Biochemist: The target is a YCII-related domain-containing protein from Pseudomonadota, possibly just one domain of it.

Target sequence: MLYASFARVRPDKVDKLQAWLAELMRRRAEVLESFRQEGTREEQAYLLPDGQGFVLVHITDADDSDQANAAYETSSLPIDIEHHAMLEECLAERLPLRPSYRCTAAGD

Starting minibinder: QDLFSNGIYFGSPNNFDGNAEYLAFLRELLPRLERLYERLKEKGSDPEYIENAAAVIEVVKRMIAEVEAQ

This is the structural model for those sequences.
């Protein structure tokens, strides 16, 4: 099943994050080892312009995103450690998983 | 204006009160992504960002199809 996350990129880190995504493309064998730990079949990342900045769209195809996330959070693989550090440096605060407010006229 | 002006949802069913709410979110997101794509083309934006928007649109369409098939 496909899962996505969205995070705003710090304005001064867009180029650094793009270079890291290119690095992931070059280190395919290490990425595949991370996938085996996660139960992930595919990962994609896209930078989208949004307002005056950028959003990173991170897409995972896995059977269990909670399991994949837990494996990633506890991984000791060098590529996963570097990935954690890069995202911590380049991404703004995590955005809310749900809207701060949502109102829908039920039955419209 | 901004695609994600007040919070961002992860595209996971677990973040919603069921498939109907998740599907409603994806169906609301899709036209916003399509509008972004058209704005990027109109402005003559970097081809990479235009292609990225197109790719994300196709992923969201696949997500919708997956939820509808359940």
């Amino acid at each position: 099943m496909l899962y996505a996350s969205f995070a705003r990129v710090r304005p001064d880190k867009v180029d650094k994050l793009q270079a890291w995504l290119a690095e992931l493309m070059r280190r395919r064998a290490e990425v595949l080892e991370s996938f085996r730990q996660e139960g992930t079949r595919e990962e994609q990342a896209y930078l989208l312009p949004d307002g005056q900045g950028f959003v990173l769209v991170h897409i995972t195809d896995a059977d269990d995103s909670d399991q994949a996330n837990a494996a990633y959070e506890t991984s000791s693989l060098p590529i996963d450690i570097e990935h954690h550090a890069m995202l911590e440096e380049c991404l703004a605060e995590r955005l809310p998983l749900r809207p701060s407010y949502r109102c829908t006229a039920a039955g419209d | 204006q901004d695609l994600f002006s007040n919070g961002i949802y992860f595209g996971s069913p677990n973040n919603f009160d069921g498939n109907a709410e998740y599907l409603a979110f994806l169906r609301e997101l899709l036209p916003r992504l399509e509008r972004l794509y058209e704005r990027l083309k109109e402005k003559g934006s970097d081809p990479e960002y235009i292609e990225n928007a197109a790719a994300v649109i196709e992923v969201v369409k696949r997500m919708i199809a997956e939820v509808e098939a359940q």

How does this 70-residue binder sit?

Structural biologist: All structures and binding changes here come from a computer model judging predicted interfaces, not from measurement. The binder's opening loop meets target D50, and its strand lies by target S5. Its first helix touches target L48 and P49, while its second runs from target P49 past Y46 to L2. Each candidate makes swaps in the incumbent, the best binder so far.

Biochemist: What does L3F+L40F do?

Structural biologist: Loop residue L3 makes a backbone hydrogen bond to target D50, and L40, in the first helix, rests on target P49. The predicted effect is strongly negative. F40 still meets target P49, but F3 loses the bond, and binder V56 leaves target L48. The rings may be too bulky, though either could be responsible.

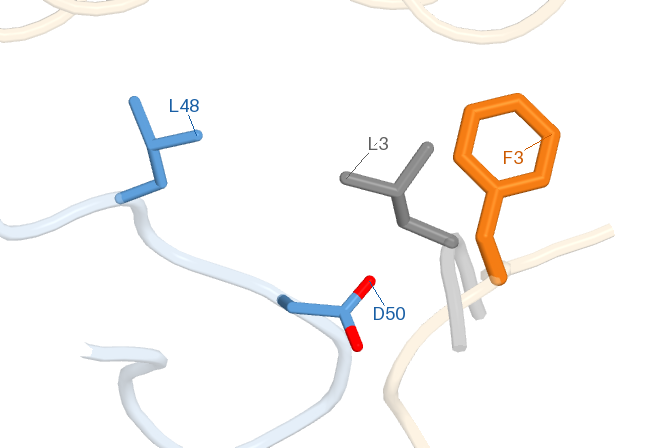
L3F beside target L48 and D50, with the old side chain gray, the new one orange and target residues blue. Each close-up shows one of several predicted models, with close polar atoms joined by dashes; some don't hold up in repeat predictions, and the text doesn't count them.

Biochemist: And N15R+A55H?

Structural biologist: Loop residue N15 grazes target L97; A55, in the second helix, sits against target Y46. Here the prediction is negative. R15 only brushes the target, H55 stays on target Y46, and binder E66 loses target M1. Histidine may crowd a spot suited to alanine.

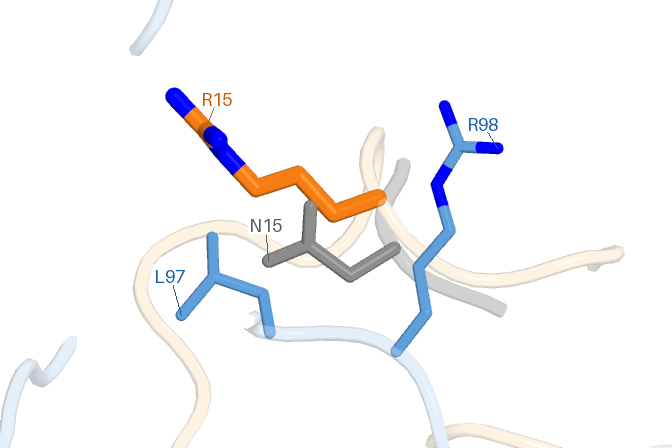
N15R near target L97 and R98.

Biochemist: What about L29I+Y49I?

Structural biologist: L29, in the first helix, skims target F6, while Y49, in the second, lies against target P49 and F54. The pair has a large negative predicted effect. I29 has no stable contact, and I49 keeps only target P49. Losing the aromatic contact with target F54 is a plausible cost.

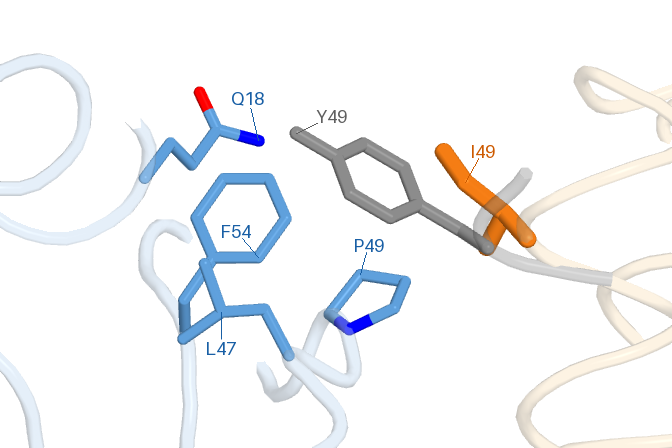
Y49I with target Q18, L47, P49 and F54.

Biochemist: How does I8L+A24W fare?

Structural biologist: Strand residue I8 touches target L95; A24, in the first helix, has no regular partner. The predicted effect is neutral. L8 loses its contact while W24 reaches target R102, so loss and gain may cancel.

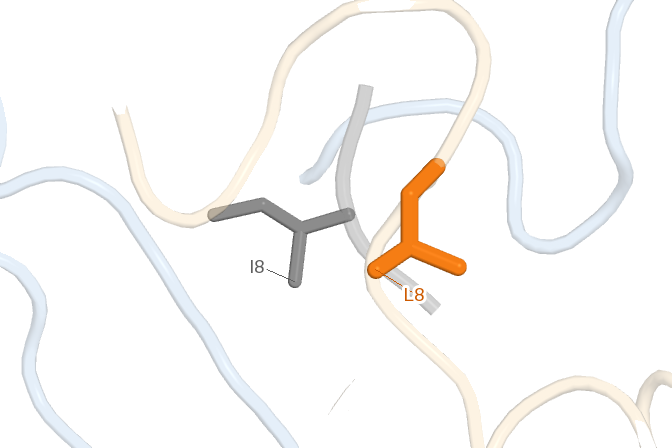
I8L, with the old binder superimposed on the new pose.

Biochemist: And Y49F+V56I?

Structural biologist: Y49 covers target P49 and F54, and V56, along the same helix, nestles among target Y46, L48 and V57. The prediction is strongly negative. Both new residues keep those partners. Binder E66 loses target M1, and binder E28 gains a salt bridge to target R102. These contacts don't explain so large a drop; the missing hydroxyl or added bulk might matter.

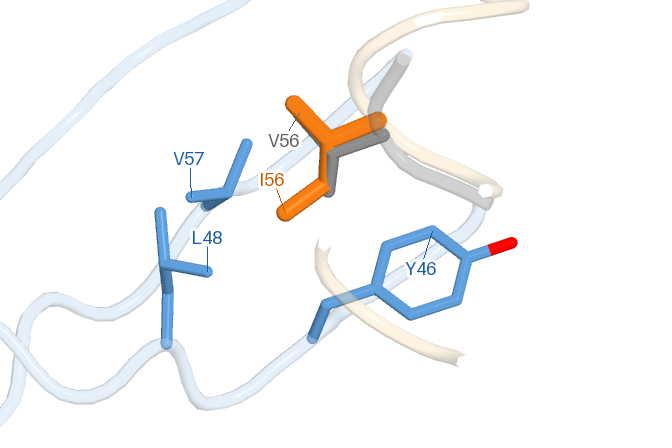
V56I among target Y46, L48 and V57.

Biochemist: What happens with Y9I+F10D in the strand?

Structural biologist: Y9 leans on target L97, and F10 on target S5. Predicted binding is essentially unchanged. Both replacements make only glancing contacts, while binder F25 picks up target L97. Either the rings contribute little or that contact compensates.

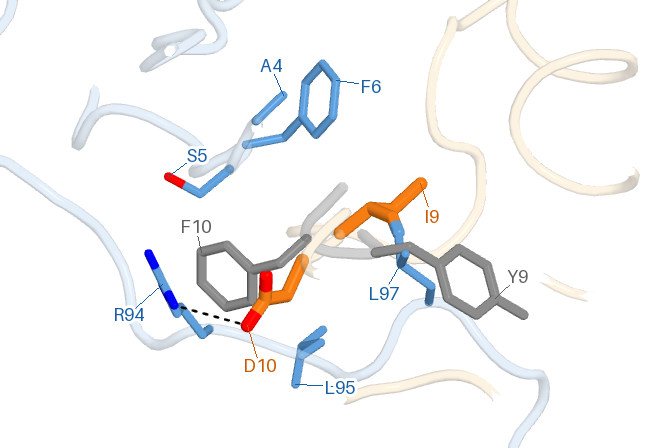
Y9I+F10D near target S5, F6 and L97, with the old binder overlaid on the new pose.

Biochemist: What about G11A alone?

Structural biologist: G11, also in the strand, hardly reaches target A4. The predicted effect is positive. A11 packs against target A4 and forms a backbone-to-backbone hydrogen bond with it. Binder Y9 bonds likewise to target F6, and binder I8 gains target A7 and R94. Alanine is less flexible than glycine and probably steadies the pairing of the strands. This becomes the incumbent.

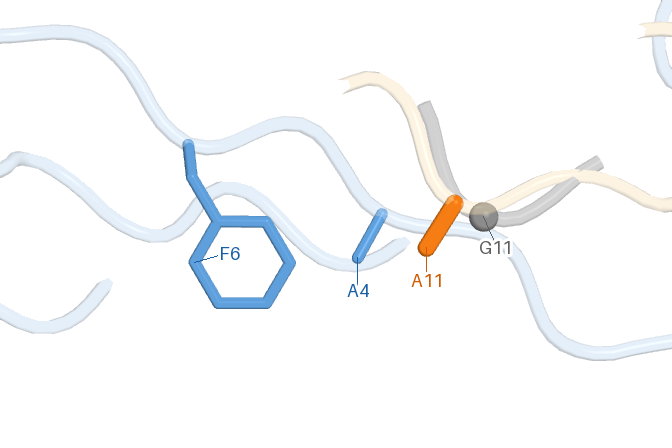
G11A beside target A4 and F6.

Biochemist: On that background, what does D2N+E66V do?

Structural biologist: D2, in the opening loop, forms a salt bridge with target R8 and bonds to the backbone of target G51. E66, in the second helix, touches target M1 and L2 and bonds to the latter's backbone. Each also lies near a target aspartate. The predicted effect comes out negative. Neither replacement holds a contact, which probably outweighs any relief of charge repulsion.

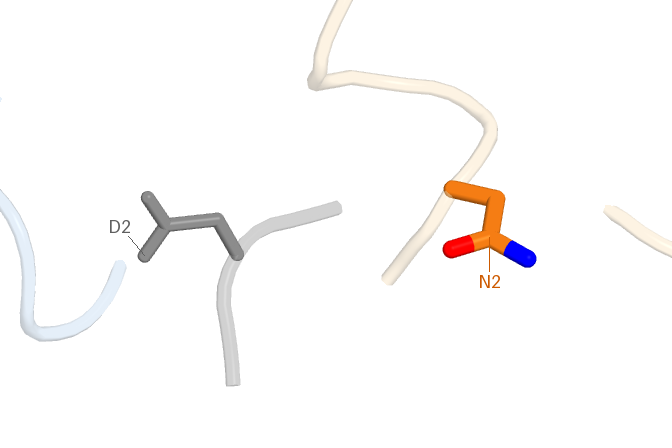
D2N, with the old binder superimposed on the new pose.

Biochemist: And I8Y+E48I?

Structural biologist: I8 now touches target A7 and R94; E48, in the second helix, has no lasting contact. This candidate is neutral in the prediction. Y8 adds target S5, I48 stays unengaged, and binder M63 loses target A4, perhaps an even trade.

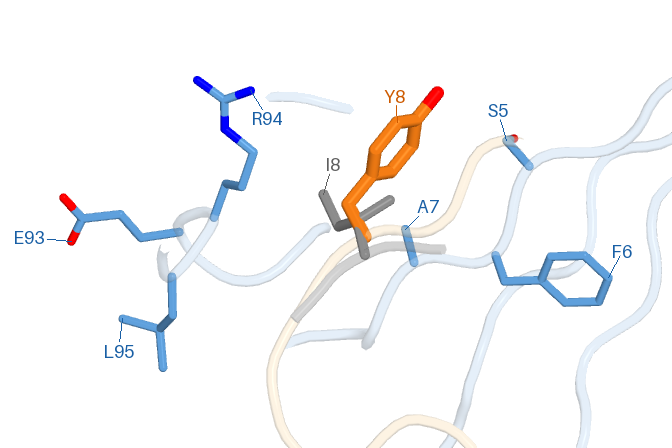
I8Y with target S5, A7 and R94 among its neighbours.

Biochemist: How about Y49V+E66M?

Structural biologist: Y49 holds one end of the second helix on target P49 and F54, and E66 holds the other on target M1 and L2. The predicted effect is heavily negative. The binder cannot be placed reliably, so its contacts are unknown. Both ends may have been loosened at once.

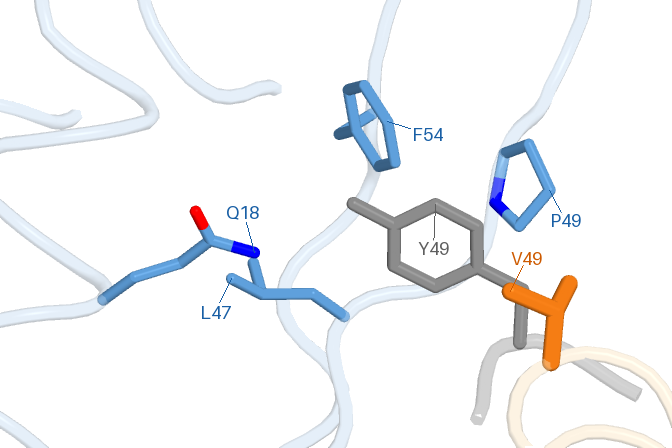
Y49V with target Q18, L47, P49 and F54.

Biochemist: What comes of F4L+N14K?

Structural biologist: Both are in loops. F4 touches target F6 and V55 and makes a backbone bond to target D50; N14 hydrogen-bonds to target S65. The prediction is positive. L4 keeps those partners, adds packing against target A7 and R8, and gains a backbone bond to the latter. K14 forms a salt bridge with target D66. Leucine may seat the loop better, and lysine complements the acid, but their shares can't be separated. Both are carried forward.

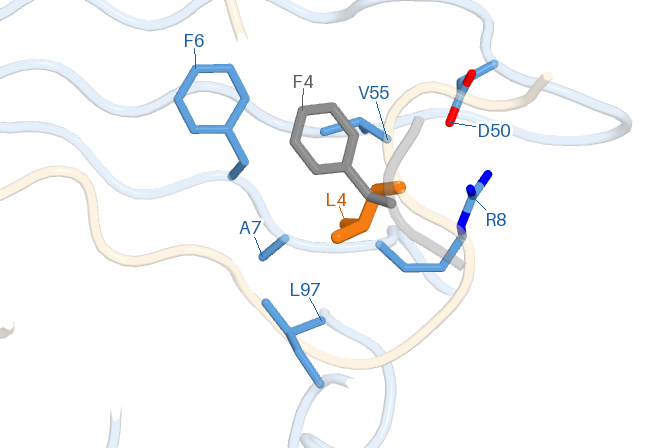
F4L among target F6, A7, R8, D50 and V55.

Biochemist: And A53Q+E66D, in the second helix?

Structural biologist: A53 grazes target L48, and E66 still grips target M1 and L2. A strongly negative effect is predicted. Q53 packs against target L48, but binder L36 loses that contact, and D66 gives up the hydrogen bond to target L2. Aspartate seems too short despite its identical charge, and glutamine may displace a useful leucine.

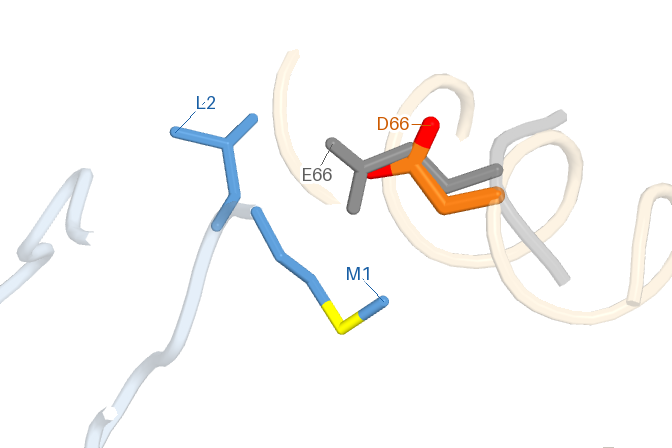
E66D beside target M1 and L2.

Biochemist: What about L40I+A55Y?

Structural biologist: L40 rests on target P49, and A55 on target Y46. The predicted effect is sharply negative, with no dependable placement of the binder. Crowding at position 55 would fit both this and the histidine candidate, though neither swap appears alone.

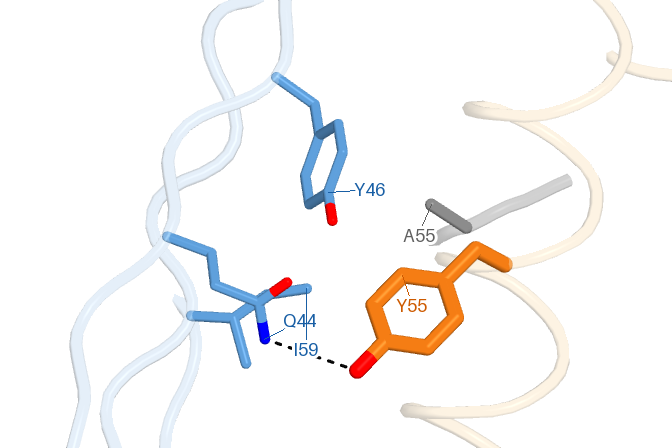
A55Y with target Q44, Y46 and I59.

Biochemist: How does A11R+A53T do?

Structural biologist: A11 packs and pairs with target A4, while A53 skims target L48. The prediction is strongly negative. T53 remains marginal, but R11 loses the backbone bond. Arginine is probably too large to let the strands lie close.

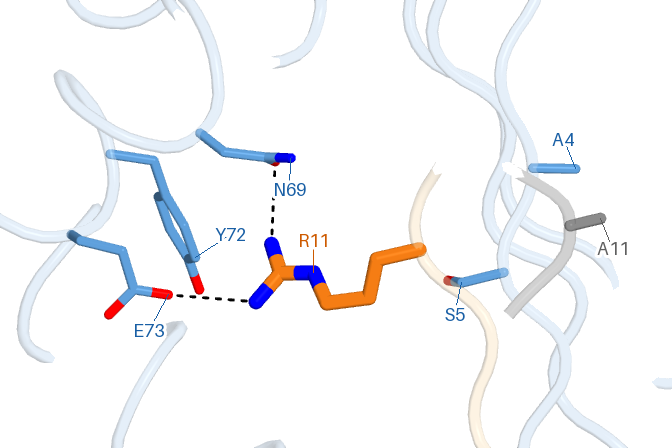
A11R near target A4, S5, N69, Y72 and E73, with the old binder overlaid on the new pose.

Biochemist: And A11V+F16L?

Structural biologist: A11 has that pairing with target A4; loop residue F16 has no consistent partner. This too has a large negative predicted effect. The binder shifts, V11 loses its bond, and binder Y9 unpairs from target F6. L16 remains free. Valine usually suits strands, so its branch may simply lack room here, although F16L could contribute.

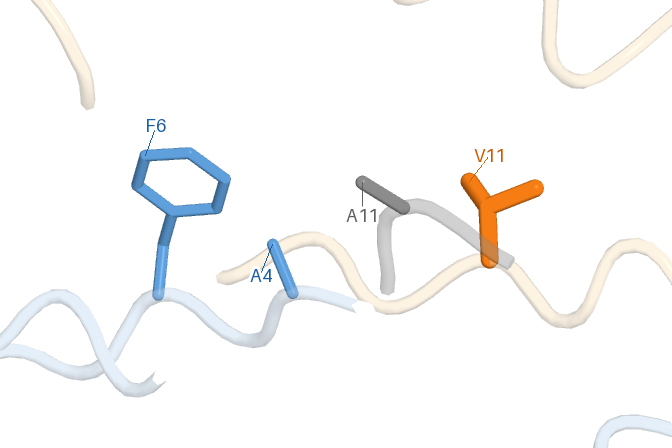
A11V beside target A4 and F6.

Biochemist: What does E48R+Y49R give?

Structural biologist: E48 brushes target Q18, and Y49 lies on target P49 and F54. The effect on predicted binding is negative. R48 finds no stable partner, while R49 keeps both of tyrosine's. Arginine's long side chain may be an imperfect substitute for the ring.

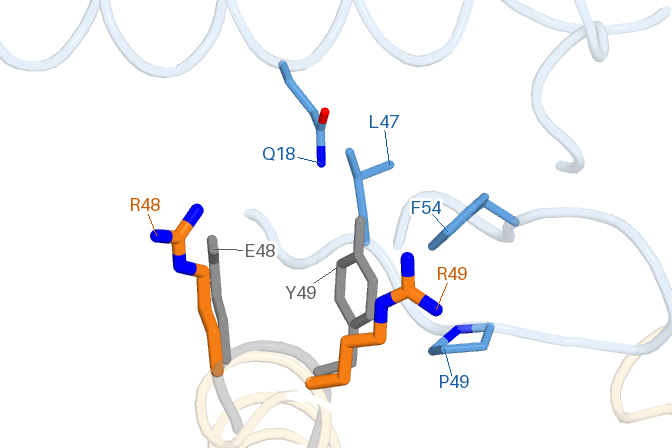
E48R+Y49R with target Q18, L47, P49 and F54.

Biochemist: What about D2I+I8Y?

Structural biologist: In this incumbent, D2 sits near the like-charged target D50 without its earlier salt bridge, and I8 touches target S5, A7 and R94. The predicted effect is positive, and both swaps join the incumbent. I2 makes a backbone bond to target D50, and Y8 spreads over target A7, E93, L95 and P96. Since I8Y was earlier part of a neutral pair, removing repulsion is a tempting explanation, but the background and tyrosine's contacts differ too.

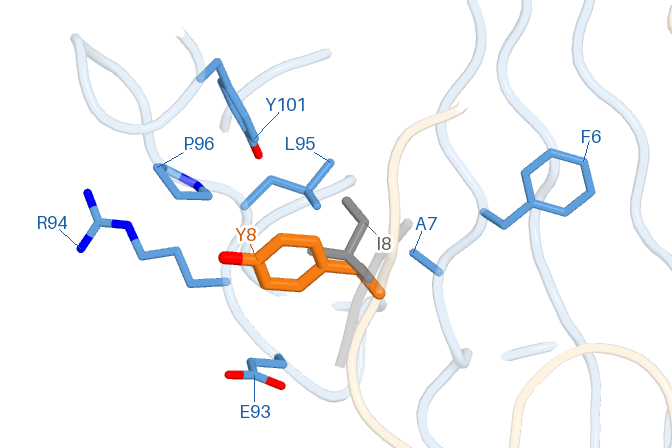
I8Y near target A7, E93, L95 and P96.

Biochemist: And N15E+Y49T?

Structural biologist: N15 now grazes target Y101, and Y49 still spans target P49 and F54. The prediction turns strongly negative. E15 holds no contact, T49 misses target F54, and binder N52 loses its bond to the backbone of target L47. Again, a short branched residue seems unable to replace tyrosine.

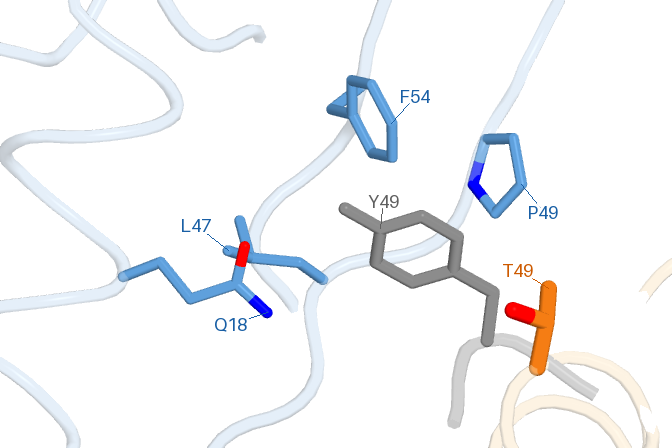
Y49T with target Q18, L47, P49 and F54.

Biochemist: How does L3M+F16R fare?

Structural biologist: L3 packs against target D50 and makes a backbone bond to it; F16 has no persistent target contact. The predicted effect is strongly negative, and the binder's position is too uncertain for contacts to explain it. Methionine might unsettle the opening loop, or F16 might support the binder's own fold.

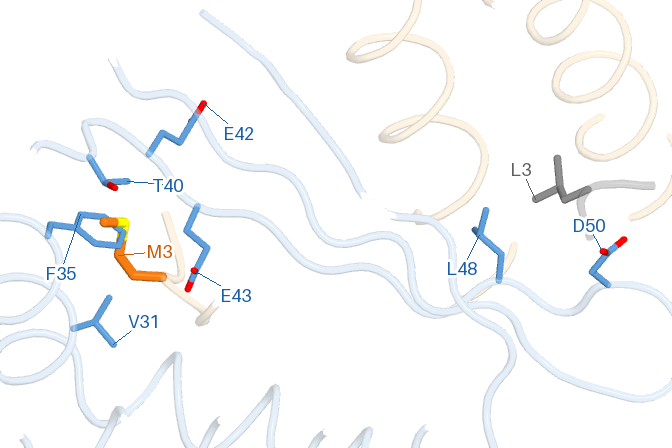
L3M near target L48 and D50, with the variant superimposed on the earlier design's pose.

Biochemist: Which design is best overall?

Structural biologist: The one carrying D2I+F4L+I8Y+G11A+N14K, whose predicted effect relative to the start is strongly positive, with a confidently modelled interface.

Final sequence: QILLSNGYYFASPKNFDGNAEYLAFLRELLPRLERLYERLKEKGSDPEYIENAAAVIEVVKRMIAEVEAQ

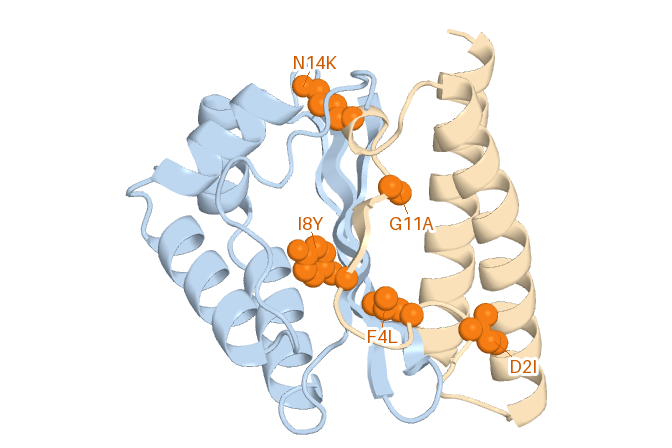
The whole final complex, with the target pale blue, the binder pale orange and side chains that differ from the start as orange spheres.

Biochemist: So what does this target want from a binder?

Structural biologist: The predictions favor backbone pairing, with binder G7, Y9 and A11 bonded to target R8, F6 and A4. Alanine at binder position 11 is the only gain isolated by a single swap: glycine does less well, and candidates with valine or arginine lose the bond. Around that strand, they favor leucines at binder positions 3 and 4, uncharged isoleucine at 2 near target D50, tyrosine at 8, and lysine at 14 facing target D66.

On the helices, they favor keeping binder Y49 against target P49 and F54, a small A55 and compact V56 against target Y46, L36 and L40 on target L48 and P49, and E66 long enough to reach the backbone of target L2. They argue against added bulk at binder positions 11 and 55, shortening E66, or replacing Y49, even with phenylalanine. Most of these preferences are inferred from paired swaps, and whether any design really binds remains unknown.